Designing a minibinder for a bacterial Immunity 53 family protein

The target is a bacterial Immunity 53 family protein: MDALEWLQQWYLSQCDGDWEHDSGITIDTLDNPGWRMEINLWGTTFSDLTLERITVERTDDNWYHAWIENNKFELACGPLNLTEGIEVFKKLTER

The starting binder: DEFERLARAEGASPEARAILEEARAGGLEAVNRVMGEFARDLKKEFSEEQVRAVKRLLKYLYEREQAKEAARRYYEALQ

A model of the two together, with the target as the first chain:
């Protein structure tokens, strides 16, 4: 299953009539260029998940940062790193 | 107290209130831990009405703790 299909299935799996009404997942673009993704974890089976900041810097256009802050999974990444960022989240939910 | 008023309004059972006690007495970390444990393990022990009551009371506690943290950061930034 590709990363986006997995994220859709994960999102559906956490929907309970309440959680999804509070901005469950947002994806925006960055001026750098790049992407920002934010996943609200509170109210899910991962409400107490933590993550020490991950920093990967390869080139100006190939990078990502992932962390958890305020019970949200936060991703900032380069223009072609969104799929990779989703995979980071997937691995956290698996262990 | 506002928690007690809400617990009564939601009809929270003694068993549901027992789950919430650690979260009520603790800070944001305790609220988050109890929410995660409840979502993973404990909610199957309760009726749907009691599950909703617990989630709403945990959401109240979560928002309360976040408001305290936001106020603290605001006043620290003014120093």
């Amino acid at each position: 299953m590709d990363a986006l299909e997995w994220l859709q299935q994960w999102y559906l799996s956490q929907c309970d009539g309440d959680w999804e009404h509070d901005s469950g997942i947002t994806i925006d673009t960055l001026d750098n260029p790049g992407w920002r993704m934010e996943i609200n974890l509170w109210g899910t089976t991962f409400s107490d998940l933590t993550l020490e900041r991950i920093t990967v810097e390869r080139t100006d256009d190939n990078w990502y940062h992932a962390w958890i802050e305020n019970n949200k999974f936060e991703l900032a990444c380069g223009p072609l790193n969104l799929t990779e960022g989703i995979e980071v989240f997937k691995k956290l939910t698996e262990r | 107290d506002e928690f007690e008023r809400l617990a009564r309004a939601e009809g929270a059972s003694p068993e549901a209130r027992a789950i919430l006690e650690e979260a009520r007495a603790g800070g944001l970390e305790a609220v988050n831990r109890v929410m995660g444990e409840f979502a993973r393990d404990l909610k199957k022990e309760f009726s749907e009405e009691q599950v909703r009551a617990v989630k709403r009371l945990l959401k109240y506690l979560y928002e309360r703790e976040q408001a305290k943290e936001a106020a603290r950061r605001y006043y620290e930034a003014l120093q």

Every structure and outcome here comes from prediction, and none from measurement.

1. Problem: Binder A39, in helix 3, rests against target T45. Is A39Q predicted to outperform the starting design, our incumbent? Solution: Yes, and it becomes the new incumbent. Q39 hydrogen-bonds to target D16 and the G43 backbone while lying along G43, T44 and T45, and binder K55 gains a salt bridge to target D18. Glutamine's longer reach and amide tip probably find partners that alanine cannot.

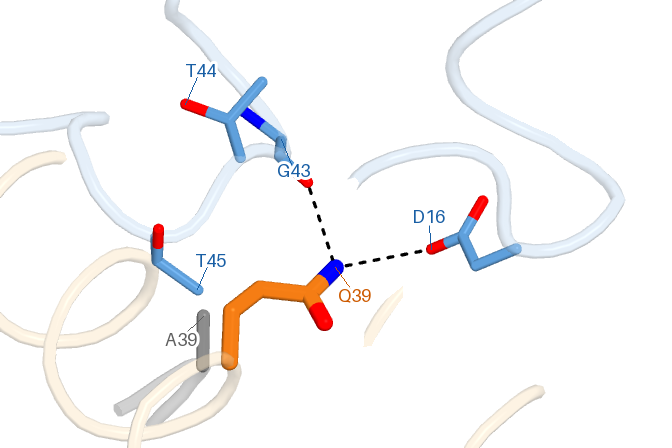
A39Q beside target D16, G43, T44 and T45, with the old side chain gray, the new one orange and target residues blue. Dashes in these pictures mark polar contacts in a single prediction; the text counts only contacts that most of the models share.

2. Problem: In binder helix 3, N32 hydrogen-bonds to target W42 and touches D48, while G36 skims target T44, T45, S47 and D48. Binder R40 meets target T45, hydrogen-bonds to its backbone and forms a salt bridge with D48. What's the likely effect of N32Y/G36N/R40Y? Solution: Likely a large loss in binding, so the incumbent stays. No reliable complex emerges. Crowding or lost polar bonds could be responsible, but the changes cannot be separated here.

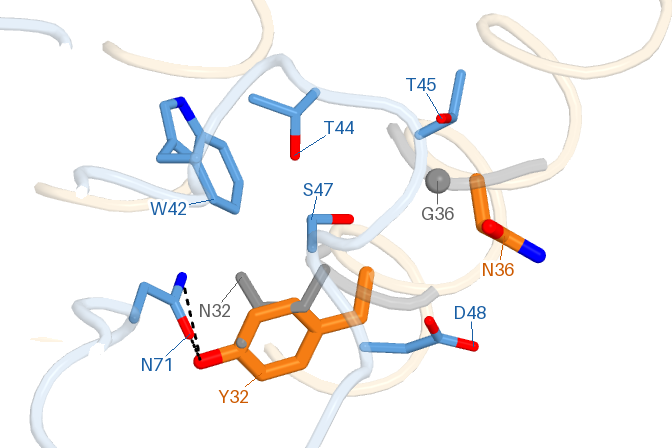
N32Y and G36N with target W42, T44, T45, S47, D48 and N71.

3. Problem: Binder R33 grazes target D48, M35 lies against target W42, G43 and S47, and L58, in helix 4, also meets W42. What does R33L/M35L/L58H do to predicted affinity? Solution: It lowers it sharply, and the variant is dropped. The binder's placement becomes uncertain. Disturbing the greasy surroundings of target W42 is one plausible cause.

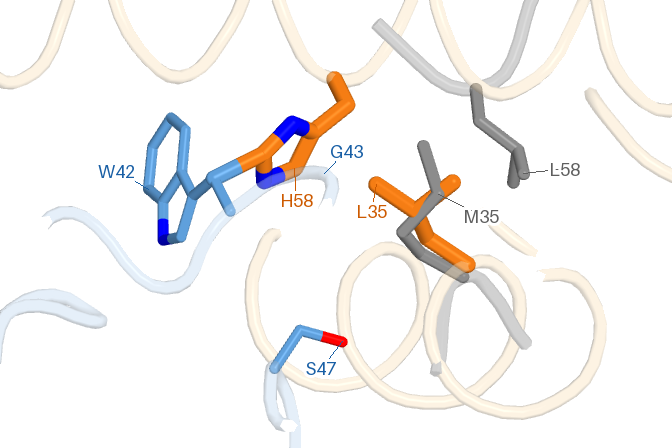
M35L and L58H near target W42, G43 and S47.

4. Problem: Binder R33 has only that glancing contact with target D48. What is the expected binding outcome of R33N alone? Solution: Probably diminished binding, so R33 stays. Asparagine grazes D48 too, leaving the contacts no help as an explanation.

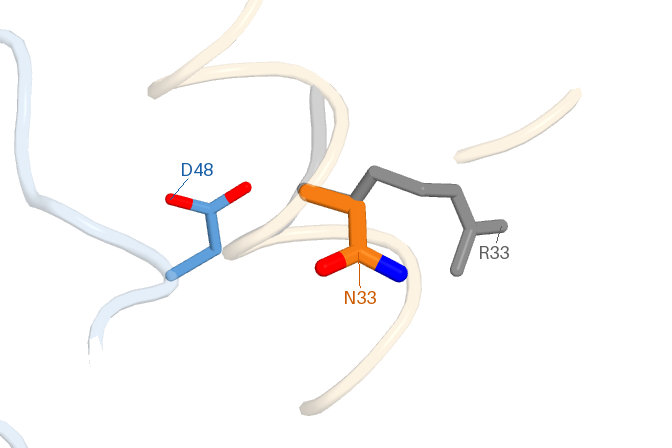
R33N next to target D48.

5. Problem: Binder M35 covers target W42, G43 and S47, R40 holds target T45 and D48, and K59, in helix 4, leans on target W42 and forms a salt bridge with D22. Does M35Y/R40S/K59L sacrifice predicted binding strength? Solution: Yes, a great deal, and the incumbent stands. The model finds no convincing arrangement. Removing positive charges that face an acidic surface may hurt, as may the bulky tyrosine.

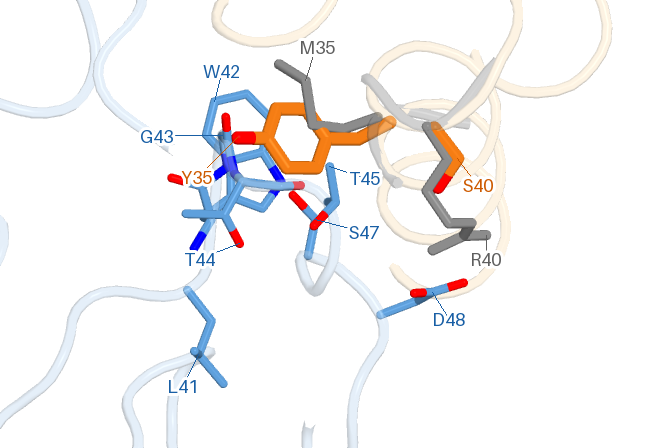
M35Y and R40S, overlaid on the earlier design's pose, with target W42, G43, T45, S47 and D48.

6. Problem: Binder N32 hydrogen-bonds to target W42 and sits against D48. Does N32Y alone improve predicted recognition of the target? Solution: No, recognition worsens greatly, and N32 stays. Y32 touches target W42 and N71 and makes a backbone hydrogen bond with S47, but the original bond to W42 is gone. Binder Q39 also loses target D16, and K59 loses D22 and W42. The larger side chain seems to shift the whole fit.

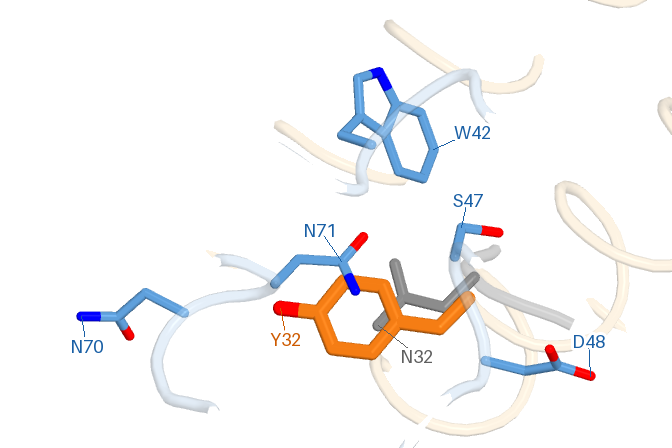
N32Y among target W42, S47, D48, N70 and N71.

7. Problem: Binder A9, in helix 1, has no lasting contact with the target. Is A9E predicted to outperform the incumbent? Solution: No, they perform alike, and the change is set aside. Glutamate also stays clear of the target, which fits the neutral result.

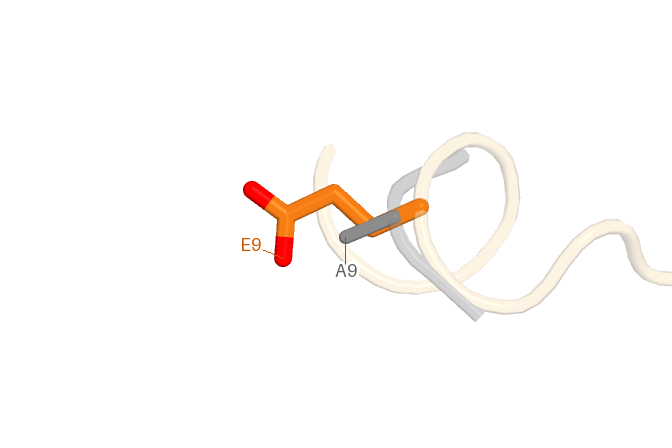
A9E, with no target residue close enough to draw.

8. Problem: Binder M35 nestles against target W42, G43 and S47. What's the likely effect of M35Q? Solution: Likely a loss in binding, so M35 remains. Q35 keeps the same neighbors, and binder N32 and G36 even gain backbone hydrogen bonds with target S47. A polar amide is probably a poorer cover for the tryptophan ring than methionine's greasy chain.

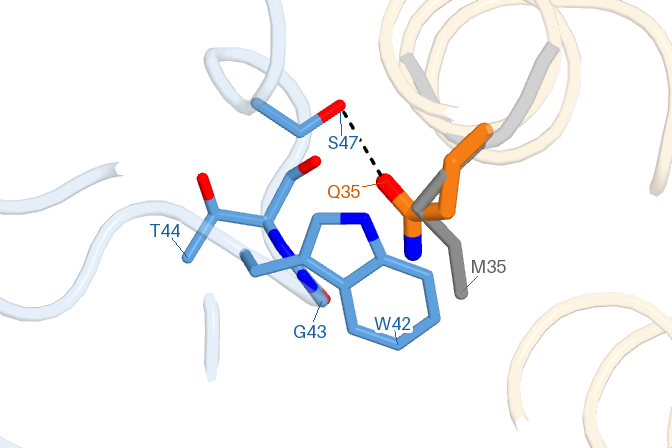
M35Q against target W42, G43, T44 and S47.

9. Problem: Binder Y62, in helix 4, presses on target W42 and N71 and hydrogen-bonds to N71. What does Y62L do to predicted affinity? Solution: It lowers it, and Y62 is retained. Leucine still touches W42 but loses N71, which binder N32 now hydrogen-bonds to instead. That apparently cannot replace tyrosine's broad ring and hydroxyl.

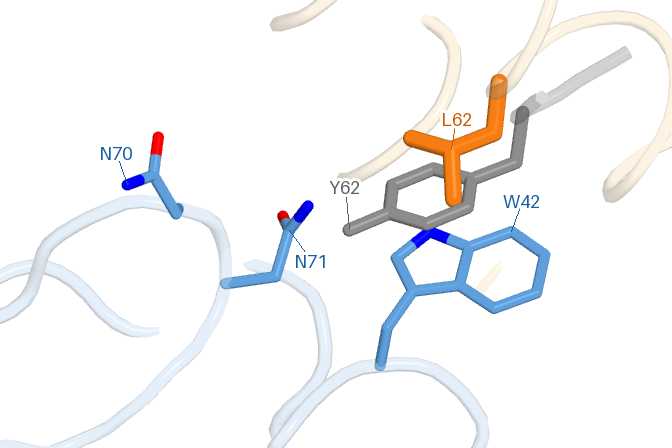
Y62L with target W42, N70 and N71.

10. Problem: Binder G11 in a loop, K44 in helix 3 and E63 in helix 4 all lack persistent target contacts. What is the expected binding outcome of G11E/K44P/E63M? Solution: Probably greatly diminished binding, so none is adopted. The complex is no longer modelled with confidence. Proline disrupts helices, making K44P a natural suspect, though this variant does not isolate it.

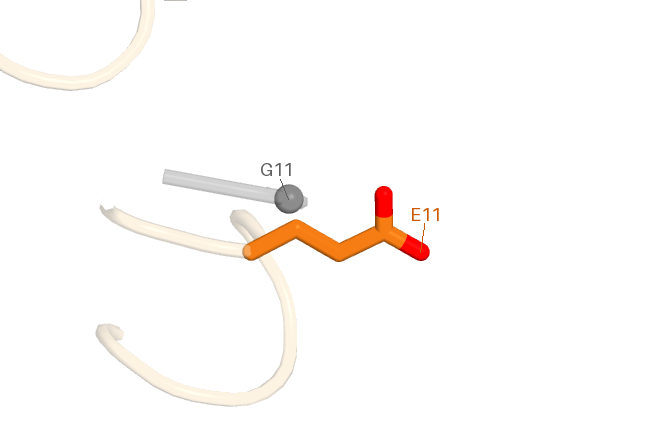
G11E, with no target residue within drawing range.

11. Problem: Binder N32 offers a compact amide to target W42, beside D48. Does N32W sacrifice predicted binding strength? Solution: Yes, severely, and the incumbent holds. No dependable docking is found. Together with the tyrosine result, this suggests too little room for an aromatic ring.

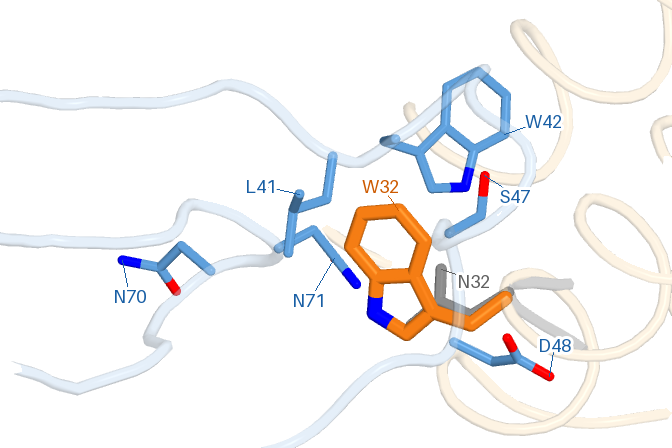
N32W, overlaid on the earlier design's pose, near target W42, S47, D48 and N71.

12. Problem: Binder R73, far along helix 4, just brushes target N70. Does R73Q improve predicted recognition? Solution: No, recognition is essentially unaffected, and R73 stays. Glutamine makes no regular target contact, so the brush with N70 probably contributes little.

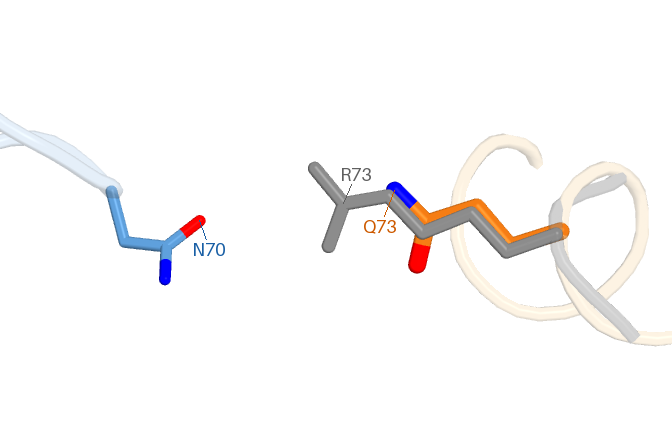
R73Q near target N70.

13. Problem: Binder Y62 spans target W42 and N71, hydrogen-bonding to the latter. Is Y62Q predicted to outperform the incumbent? Solution: No, it underperforms by a wide margin and is discarded. The model cannot settle on a binding mode. Glutamine can hydrogen-bond, yet fares worse than leucine, which suggests that a hydrophobic surface against W42 matters especially.

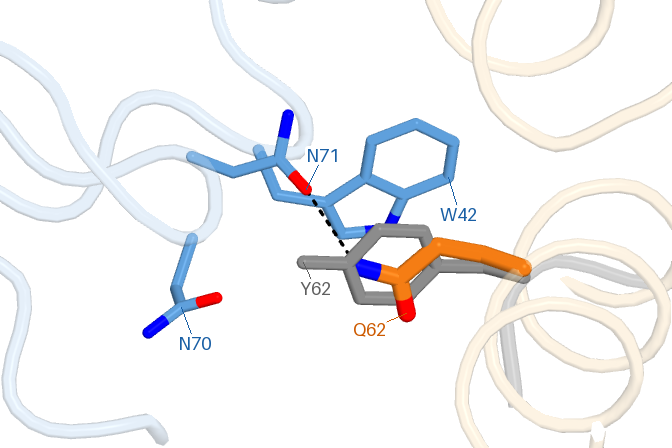
Y62Q beside target W42, N70 and N71.

14. Problem: Binder R33 sits at the rim of helix 3's contact patch, scarcely reaching target D48. What's the likely effect of R33Y? Solution: Likely a gain in binding, and this variant becomes the incumbent. Y33 also only grazes D48, so contacts do not explain it. Asparagine and tyrosine both remove the charge with opposite results, so tyrosine's size or better fit to a helix may matter.

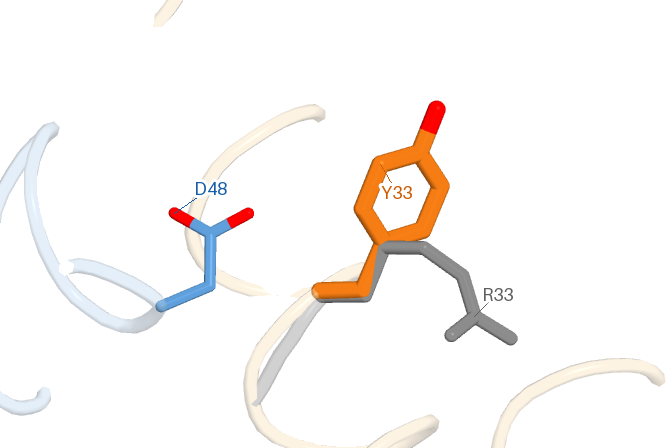
R33Y next to target D48.

15. Problem: Binder N32 still hydrogen-bonds to target W42 and touches D48. What does N32M do to predicted affinity? Solution: It lowers it steeply, so N32 is kept. M32 rests on target N71 instead, binder K59 comes away from target W42, and binder Y62 loses its hydrogen bond to N71. Even a flexible replacement seems unable to match asparagine's small size and polar tip.

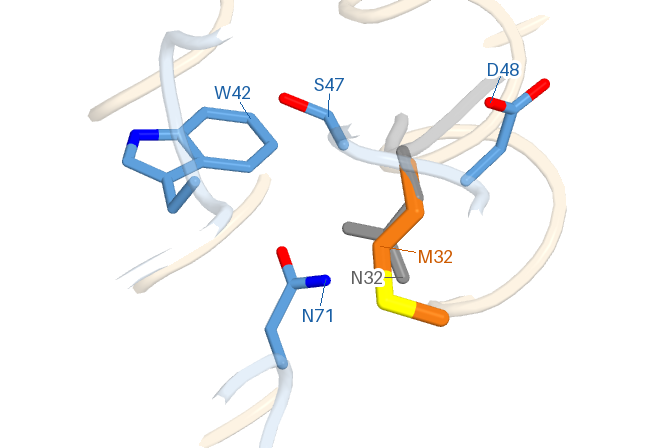
N32M among target W42, S47, D48 and N71.

16. Problem: Binder R64, in helix 4, makes no sustained target contact. What is the expected binding outcome of R64E? Solution: Probably improved binding, and the change joins the incumbent. E64 does not engage the target either. The charge reversal may act within the binder, but the contacts offer no explanation.

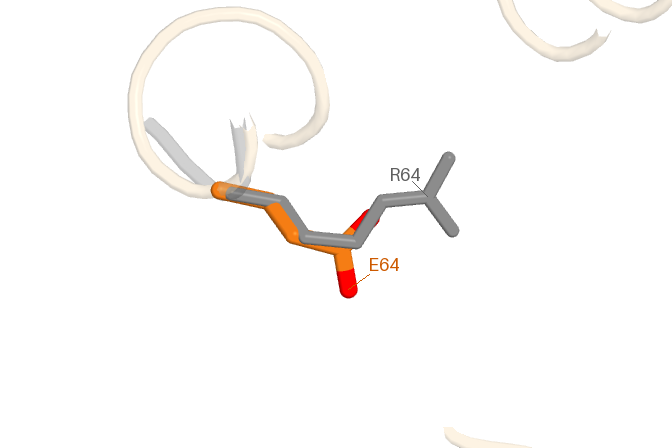
R64E, with no target residue near enough to show.

17. Problem: Binder A9 in helix 1, G11 in a loop and D41 in helix 3 have no consistent target partners. Does A9E/G11E/D41E sacrifice predicted binding strength? Solution: No, strength improves, and all three are carried forward. None of the glutamates settles against the target, so the benefit is presumably indirect. A9E alone was neutral on an earlier incumbent, but no single change can be credited here.

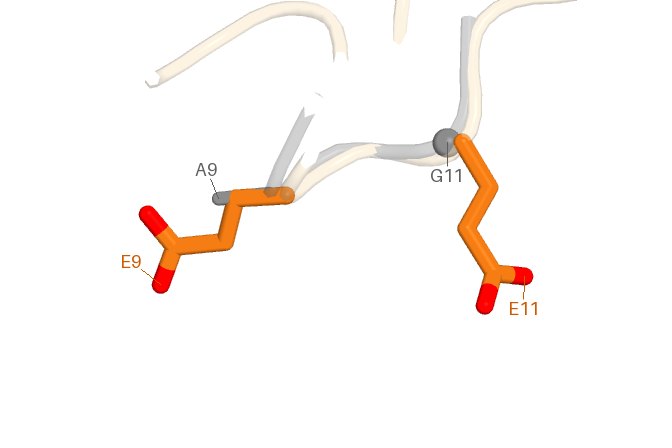
A9E and G11E, with no target residue close enough to draw.

18. Problem: Binder L58 lays its hydrophobic side chain against target W42. Does L58Q improve predicted recognition? Solution: No, recognition worsens drastically, and L58 stays. The binder has no trustworthy placement. As with the earlier variant containing L58H, a polar group probably suits this spot poorly, whether for covering W42 or for supporting the binder's fold.

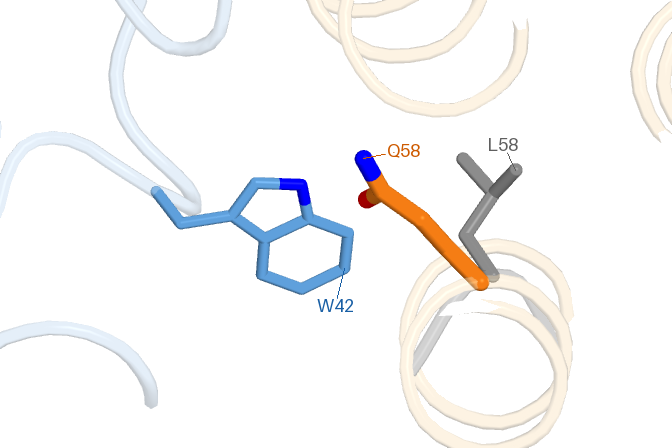
L58Q, overlaid on the earlier design's pose, beside target W42.

The best design overall is variant 17, carrying A9E/G11E/R33Y/A39Q/D41E/R64E. It has a confidently modelled interface and is predicted to bind far better than the start.

Its sequence: DEFERLAREEEASPEARAILEEARAGGLEAVNYVMGEFQRELKKEFSEEQVRAVKRLLKYLYEEEQAKEAARRYYEALQ

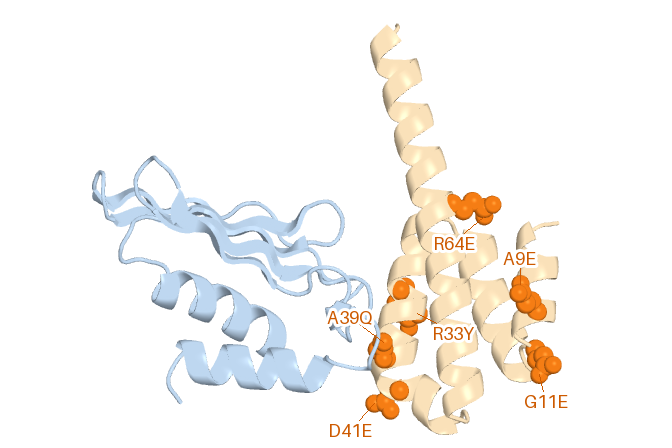
The whole final complex, with the target pale blue, the binder pale orange and side chains that differ from the start as orange spheres.

What does this target want? The predictions favor binder helices 3 and 4 enclosing the target's loop residue W42 with V31, M35, L58, Y62 and the stem of K59. Binder positions 35 and 58 do best with hydrophobic side chains, and 62 with tyrosine, which also hydrogen-bonds to target N71. Position 32 favors a small asparagine bonded to W42, and 39 a glutamine that reaches target D16 and the G43 backbone.

Around this center, the modelled binder answers the target's acids with positive charges: R40 pairs with target D48, K55 with D16 and D18, and K59 with D22, though none of these binder residues is tested alone. Tyrosine at 33 and glutamate at 64 are also favored, for reasons the contacts do not reveal. The predictions argue against larger side chains at 32, glutamine in place of the hydrophobic residues around W42 and, more tentatively, proline in helix 3.